Biochemist: The target is a nucleotidyltransferase family protein from an Ignavibacteria bacterium: MTEELDTLRRVVGKLEEGGFNYMLTGSMAMGFYSIPRMTRHSDIVIVLSDKDIGKFVRLFEEDFFVDEYMVRESWNSKLMFNIFDKKSLFKIDFIIMQNENYEVLKFERKRRFTFEGFEINVISIEDLIVSKLFWARNSESQSS

The starting binder is a nanobody, numbered sequentially rather than by an antibody scheme: EVQLVESGGGLVQAGGSLRLSCVASGITIKNLALAWYRQPPGNERDWVATIYGSQTDYADSVKGRFTVSRDNAKNTLYLQMNSLEPEDTATYYCWDANNDIWGQGTLVTVSS

This is the structural model for those sequences.
Amino acid sequence: MTEELDTLRRVVGKLEEGGFNYMLTGSMAMGFYSIPRMTRHSDIVIVLSDKDIGKFVRLFEEDFFVDEYMVRESWNSKLMFNIFDKKSLFKIDFIIMQNENYEVLKFERKRRFTFEGFEINVISIEDLIVSKLFWARNSESQSS
Amino acid sequence: EVQLVESGGGLVQAGGSLRLSCVASGITIKNLALAWYRQPPGNERDWVATIYGSQTDYADSVKGRFTVSRDNAKNTLYLQMNSLEPEDTATYYCWDANNDIWGQGTLVTVSS
Repeated sequence: MTEELDTLRRVVGKLEEGGFNYMLTGSMAMGFYSIPRMTRHSDIVIVLSDKDIGKFVRLFEEDFFVDEYMVRESWNSKLMFNIFDKKSLFKIDFIIMQNENYEVLKFERKRRFTFEGFEINVISIEDLIVSKLFWARNSESQSS
Repeated sequence: EVQLVESGGGLVQAGGSLRLSCVASGITIKNLALAWYRQPPGNERDWVATIYGSQTDYADSVKGRFTVSRDNAKNTLYLQMNSLEPEDTATYYCWDANNDIWGQGTLVTVSS
């Protein structure tokens, strides 16, 4: 198991232990649909209320660099925060789900994969394609 | 262009102290995850210390002897190395984990 997958496995284990609703998206998710990937991070969409930020931080703080102030700032204004595996420094980008109709539909369509002894929720291939097209249109990071 | 440049390496006797600096240009370091790694002669790069926000962490072999810190106004990451041992001899690198950028390294040699 690569360092990236080991980090992801541990993150998913903690999210499920804590009862968080989440799904993998982005380039790492493409790998579950057999598209080769070269990535230095994972992207996870998470349902996170302000009341659960403290629980989230405590769940991760032993094994991950996580900054509660940055999580709260992102919750209020930026909609994204990151954590880093203390072991490998592999980055996990958390995207806070907005309560909009299409975002809810993406979560309803997420798929459950079993891979190398762990299970994981992943964005559907259809919604992943749409997200890639939308992201490419709005953005600067097509070079990754 | 983002660059990281280490300095402060040199020859020091066992038990001595040395402070390494890593100056960043082209990027602001305040909210980055930054790390020190070291590569002993003929060996792989080993993690030494990390700083992110107010949090730090250290490899067991350096705990209590090394301190990582940063000065956001000078855009500079530091590694204070005390009680140096010959096993600390290595090229020391700073790393920006957010952007996957390495410095060129600075050599530390600890003589007995």

Where do they meet?

Structural biologist: The nanobody's CDR loops cover a hydrophobic patch formed by the target's F65, V66, M70, F84 and L89, with charged residues nearby. All structures and binding effects here come from computation, not experiment.

Biochemist: What does N31R/T50F do?

Structural biologist: It is predicted to boost binding greatly and becomes the best design so far. In CDR1, N31 lies against the target's M70, whereas the longer, positive R31 forms a salt bridge with E73 and a hydrogen bond with S74. In CDR2, F50 keeps threonine's contact with the target's F65 and adds F84 and L89. Either edit could account for the gain.

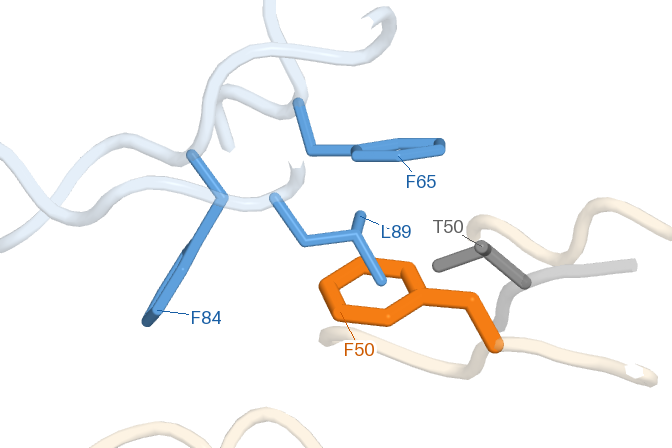
T50F beside the target's F65, F84 and L89, with the old side chain gray, the new one orange and target residues blue. Throughout, dashed lines are the polar contacts of just the one model drawn; the text goes by what most predictions agree on, which may be fewer bonds.

Biochemist: And adding A33L/Y52F?

Structural biologist: Predicted affinity is higher, so both stay. L33 in CDR1 extends alanine's reach from the target's F84 to F65. F52 gives up tyrosine's hydrogen bond to the target's N82 backbone but adds contacts with V66 and D67, while the binder's K30 gains a salt bridge to E73. Closer hydrophobic packing may contribute.

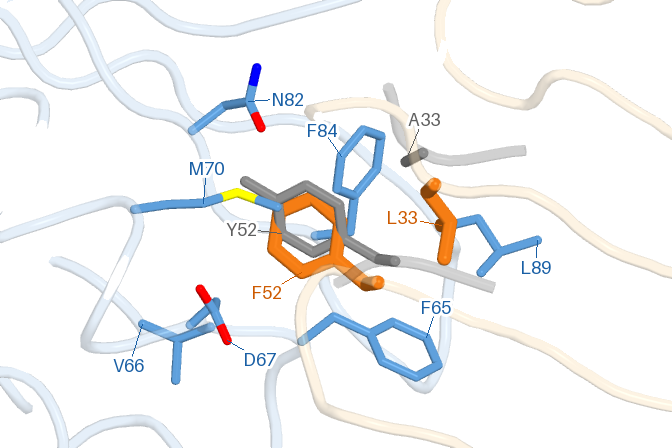
Y52F and A33L among the target's F65, V66, M70 and F84.

Biochemist: How about K30R/F52Y?

Structural biologist: It ranks about the same, and neither is kept. Arginine bridges to the target's E73 just as lysine does, and tyrosine restores the N82 hydrogen bond with no evident net benefit.

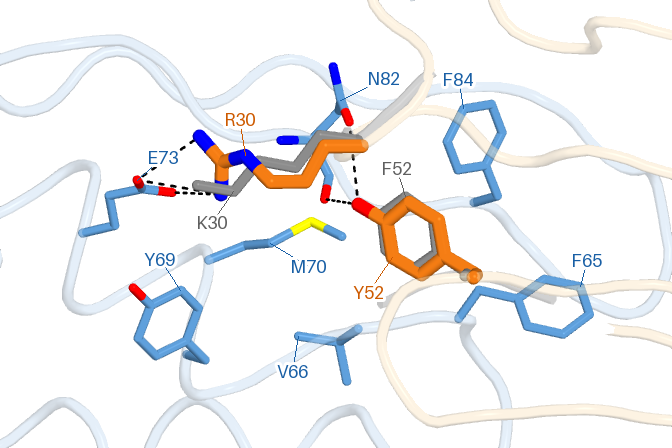
F52Y and K30R with the target's F65, M70, E73 and N82.

Biochemist: What about R31N/L33A/F50T/S54T?

Structural biologist: That is expected to reduce affinity, so it is dropped. N31 loses arginine's bonds to the target's E73, S74 and M80 backbone, and K30's salt bridge goes too. A33 and T50 cover less hydrophobic surface, and T54 retains only its backbone bond to the target's D67. These losses probably add up.

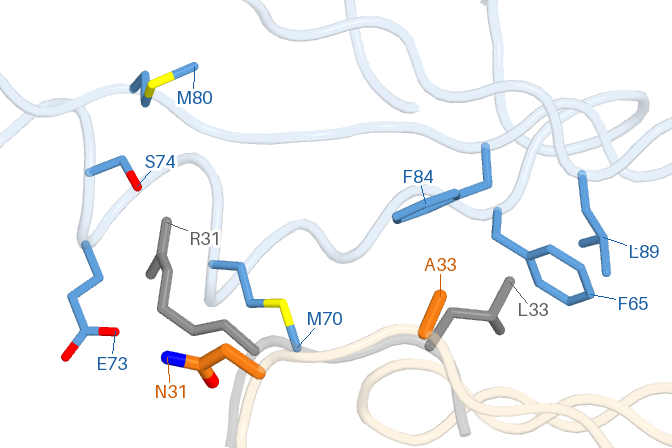
R31N and L33A near the target's E73, S74, F65 and F84.

Biochemist: And F50Y/F52P?

Structural biologist: It is predicted to bind far worse, with no reliable placement on the target. Proline removes the ring spanning the target's F65, V66, M70 and F84 and may distort CDR2, though the hydroxyl added at 50 could also matter.

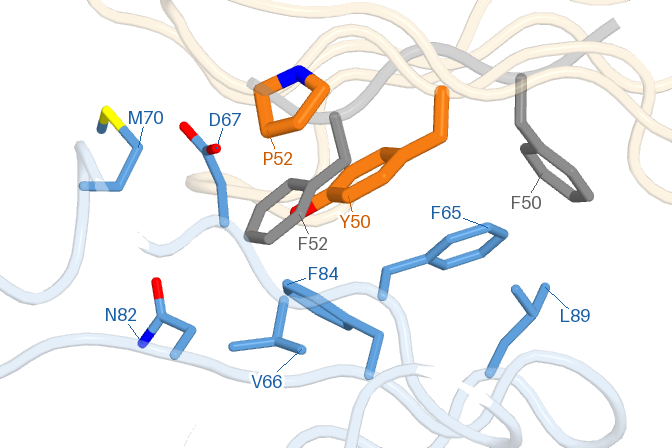
F52P and F50Y by the target's F65, M70, F84 and L89.

Biochemist: What happens with K30R/F50T/Q55M/T56D?

Structural biologist: It ranks higher and becomes the best design so far. Q55 hydrogen-bonds to the target's V66 backbone; the flexible, nonpolar M55 instead lies along E61, F65 and V66, plausibly a better match. R30 keeps the salt bridge, T50 gives up the target's L89, and position 56 has no stable contact either way. The binder's N98 also gains a hydrogen bond to N82. No single edit can be credited.

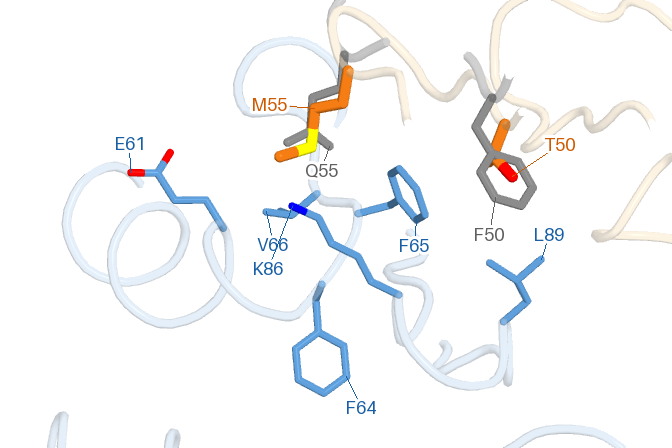
Q55M and F50T with the target's E61, F65, V66 and L89.

Biochemist: From there, R30S/L33A/F52Y/M55Q?

Structural biologist: Predicted affinity is much lower, and the edits are discarded. S30 only grazes the target's M70 and loses the E73 salt bridge, A33 loses F65, and Q55 loses E61 and the packing against V66. The hydrogen bonds regained by Y52 and Q55 apparently cannot compensate.

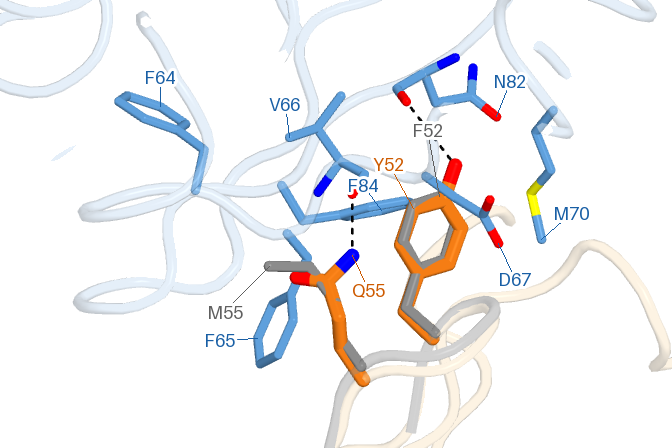
F52Y and M55Q near the target's F65, V66 and N82.

Biochemist: And R30S/T50V?

Structural biologist: This is predicted to diminish binding. Valine touches the target's F65 as threonine does, so the missing salt bridge to E73 is the likelier cause, although the binder's S54, M55 and D57 also shed contacts.

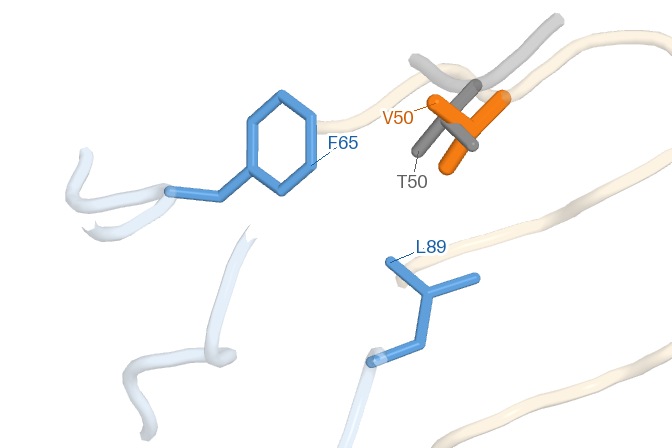
T50V beside the target's F65 and L89.

Biochemist: What does R30K/F52W/G53F give?

Structural biologist: It ranks far lower. W52 picks up the target's D67 but loses F84, and F53 presses against M70, which glycine only brushes. K30 makes no lasting contact here, and R31 loses its bond to the target's S74. I suspect the bulky rings crowd the loops out of position.

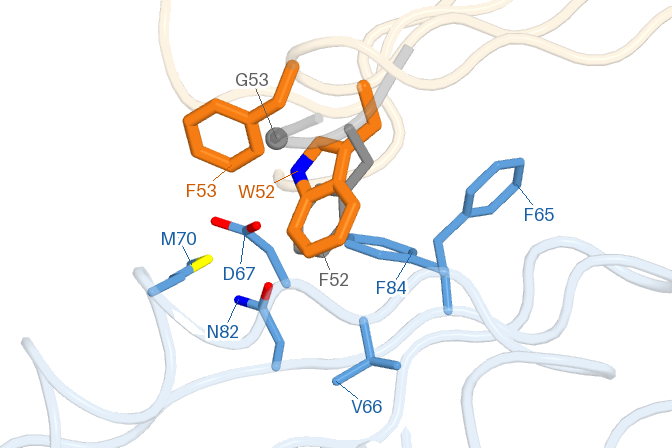
F52W and G53F among the target's D67, M70 and F84.

Biochemist: In CDR3, what about W95M/A97L?

Structural biologist: The pair is predicted to bind worse and is set aside. M95 loses tryptophan's contact with the target's L89. L97 leaves F84, where alanine sits, and hardly reaches L89, while N98's bond to the target's N82 disappears. Leucine seems poorly seated.

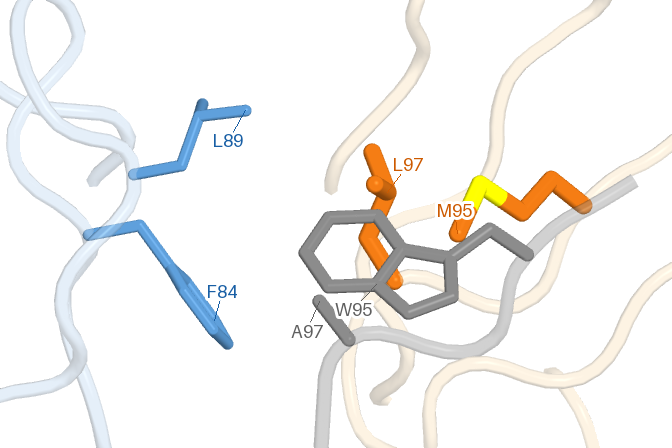
A97L and W95M near the target's F84 and L89.

Biochemist: And T28S/A97L?

Structural biologist: That is expected to reduce affinity sharply. Position 28 in CDR1 has no consistent contact before or after. L97 trades the target's F84 for L89, and the N82 bond goes again, as does D57's contact with F65. These changes don't fully explain so large a drop.

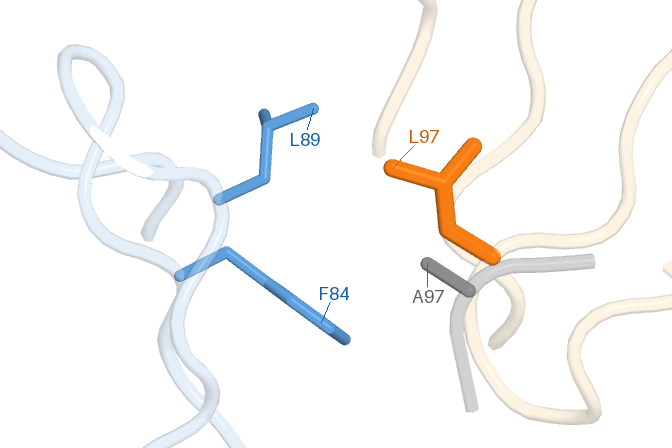
A97L with the target's F84 and L89.

Biochemist: What about L33A/W95M/A97L?

Structural biologist: It is expected to enhance affinity, and all three carry forward. A33 gives up the target's F65 and M95 loses L89, but L97 now touches both F84 and L89. Only L33A separates this from the W95M/A97L design, so shrinking position 33 probably makes room for L97 against F84.

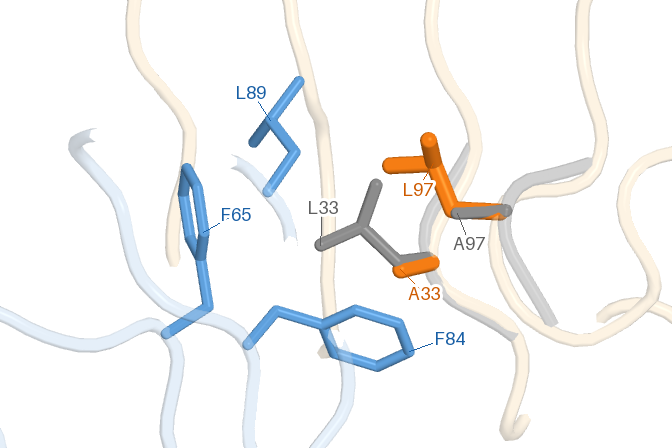
L33A and A97L beside the target's F65, F84 and L89.

Biochemist: On that background, R30F/G53K?

Structural biologist: Predicted affinity is far lower, and the binder shifts. K53 forms a salt bridge with the target's D67, and R31 moves there too, abandoning E73 and S74. F30 finds no steady partner, and F52 loses the target's M70. Pairing with D67 seems a poor substitute for pairing with E73.

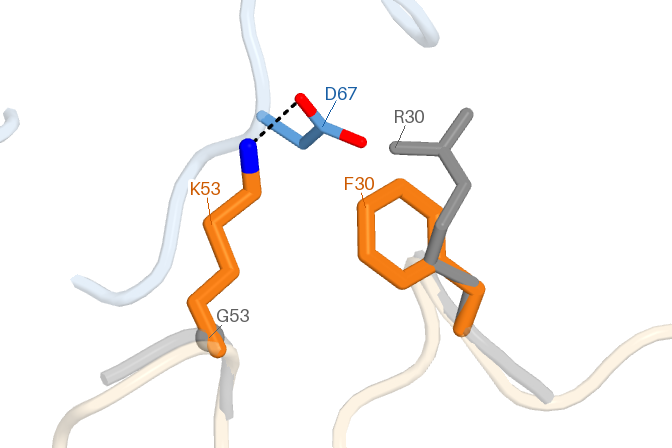
G53K and R30F with the target's D67, the old binder laid onto the new pose.

Biochemist: And F52L/L97M?

Structural biologist: It ranks lower than the best design so far. M97 keeps both of leucine's contacts, but L52 no longer reaches the target's F84, and M55 loses V66. That suggests the ring at 52 spans the patch better.

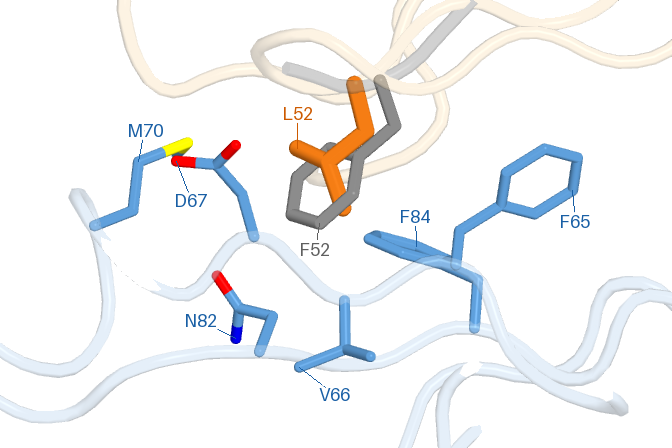
F52L among the target's F65, V66, M70 and F84.

Biochemist: How does T50R/D100T fare?

Structural biologist: It is predicted to diminish binding severely, leaving no dependable pose. D100 in CDR3 only skims the target's R40, so I suspect R50, which puts a long, charged side chain where threonine meets the target's nonpolar F65.

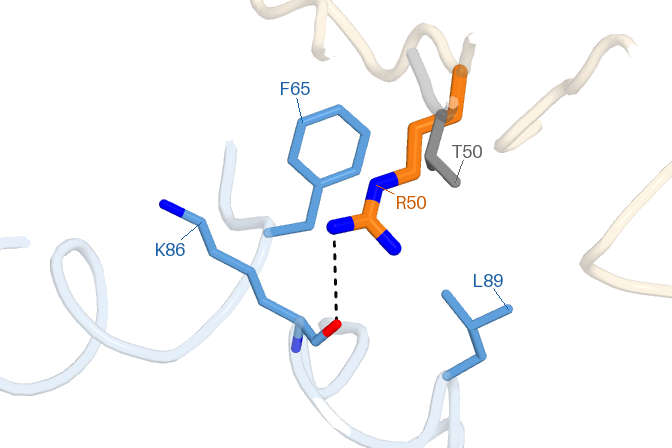
T50R near the target's F65, K86 and L89.

Biochemist: And T50R/F52Y/D57E/N98I?

Structural biologist: This ranks far lower, again with an uncertain placement. R50 is common to both designs, but I98 also removes the side chain that bonds to the target's N82, and Y52 and E57 alter residues touching F65, so the cause is unresolved.

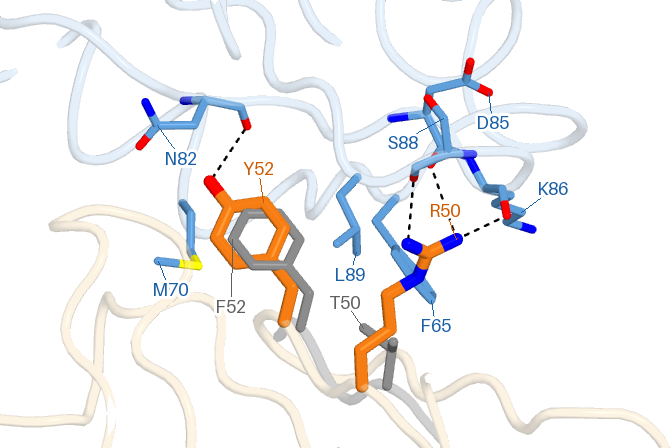
F52Y and T50R by the target's F65, N82 and K86.

Biochemist: What about T50W/D57R/N98W?

Structural biologist: It is predicted to bind far worse, and it docks differently. W50 and R57 leave the target's F65, the first for E126, I129 and L133, the second for a salt bridge with E126. W98 trades N82, F84 and K91 for a surface including the target's M30, I35 and I125. The larger side chains may not fit the original site.

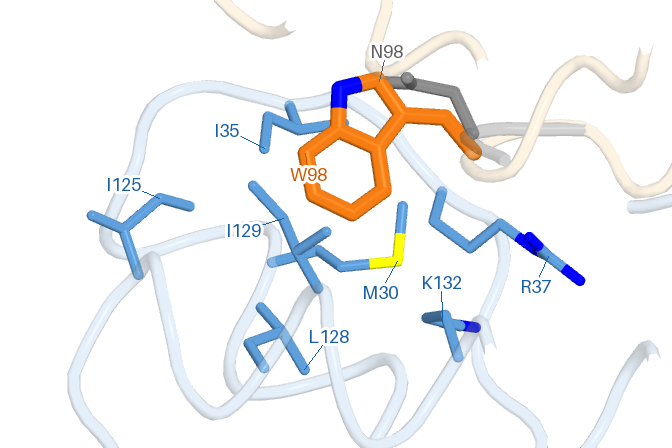
N98W among the target's M30, I35, I125 and I129, the old binder laid onto the new pose.

Biochemist: Which design is best overall?

Structural biologist: The one that adds L33A/W95M/A97L: EVQLVESGGGLVQAGGSLRLSCVASGITIRRLALAWYRQPPGNERDWVATIFGSMDDYADSVKGRFTVSRDNAKNTLYLQMNSLEPEDTATYYCMDLNNDIWGQGTLVTVSS

It differs from the start by K30R/N31R/Y52F/Q55M/T56D/W95M/A97L and ranks far higher, with a confidently modelled interface.

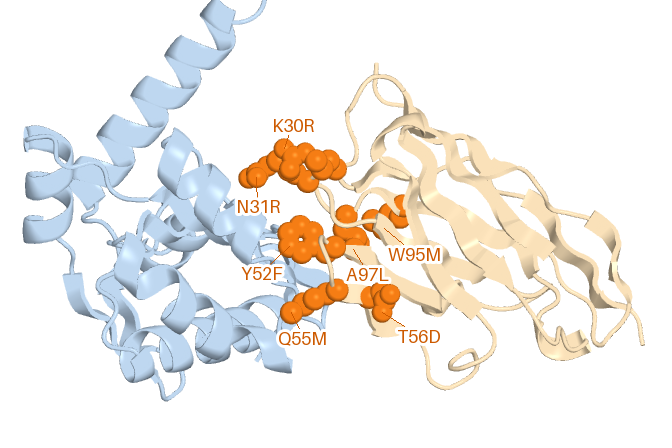
The final complex, with the target pale blue, the binder pale orange and side chains that differ from the start as orange spheres.

Biochemist: So what does this target want from a binder?

Structural biologist: The predictions favor a covered hydrophobic patch with polar bonds at its edge. Arginines at binder positions 30 and 31 pair with the target's E73. F52 spans the target's F65, V66, M70 and F84, and M55 extends the coverage to E61. L97 reaches F84 and L89, but is favored only with the small A33 as its partner. N98 supplies hydrogen bonds to the target's N82 and K91, and threonine suffices at 50.

Although these edits come in combinations, the predictions argue against losing the positive charges facing E73, putting arginine or tryptophan at 50, replacing F52 with proline, leucine or tryptophan, enlarging G53, or having leucines at both 33 and 97.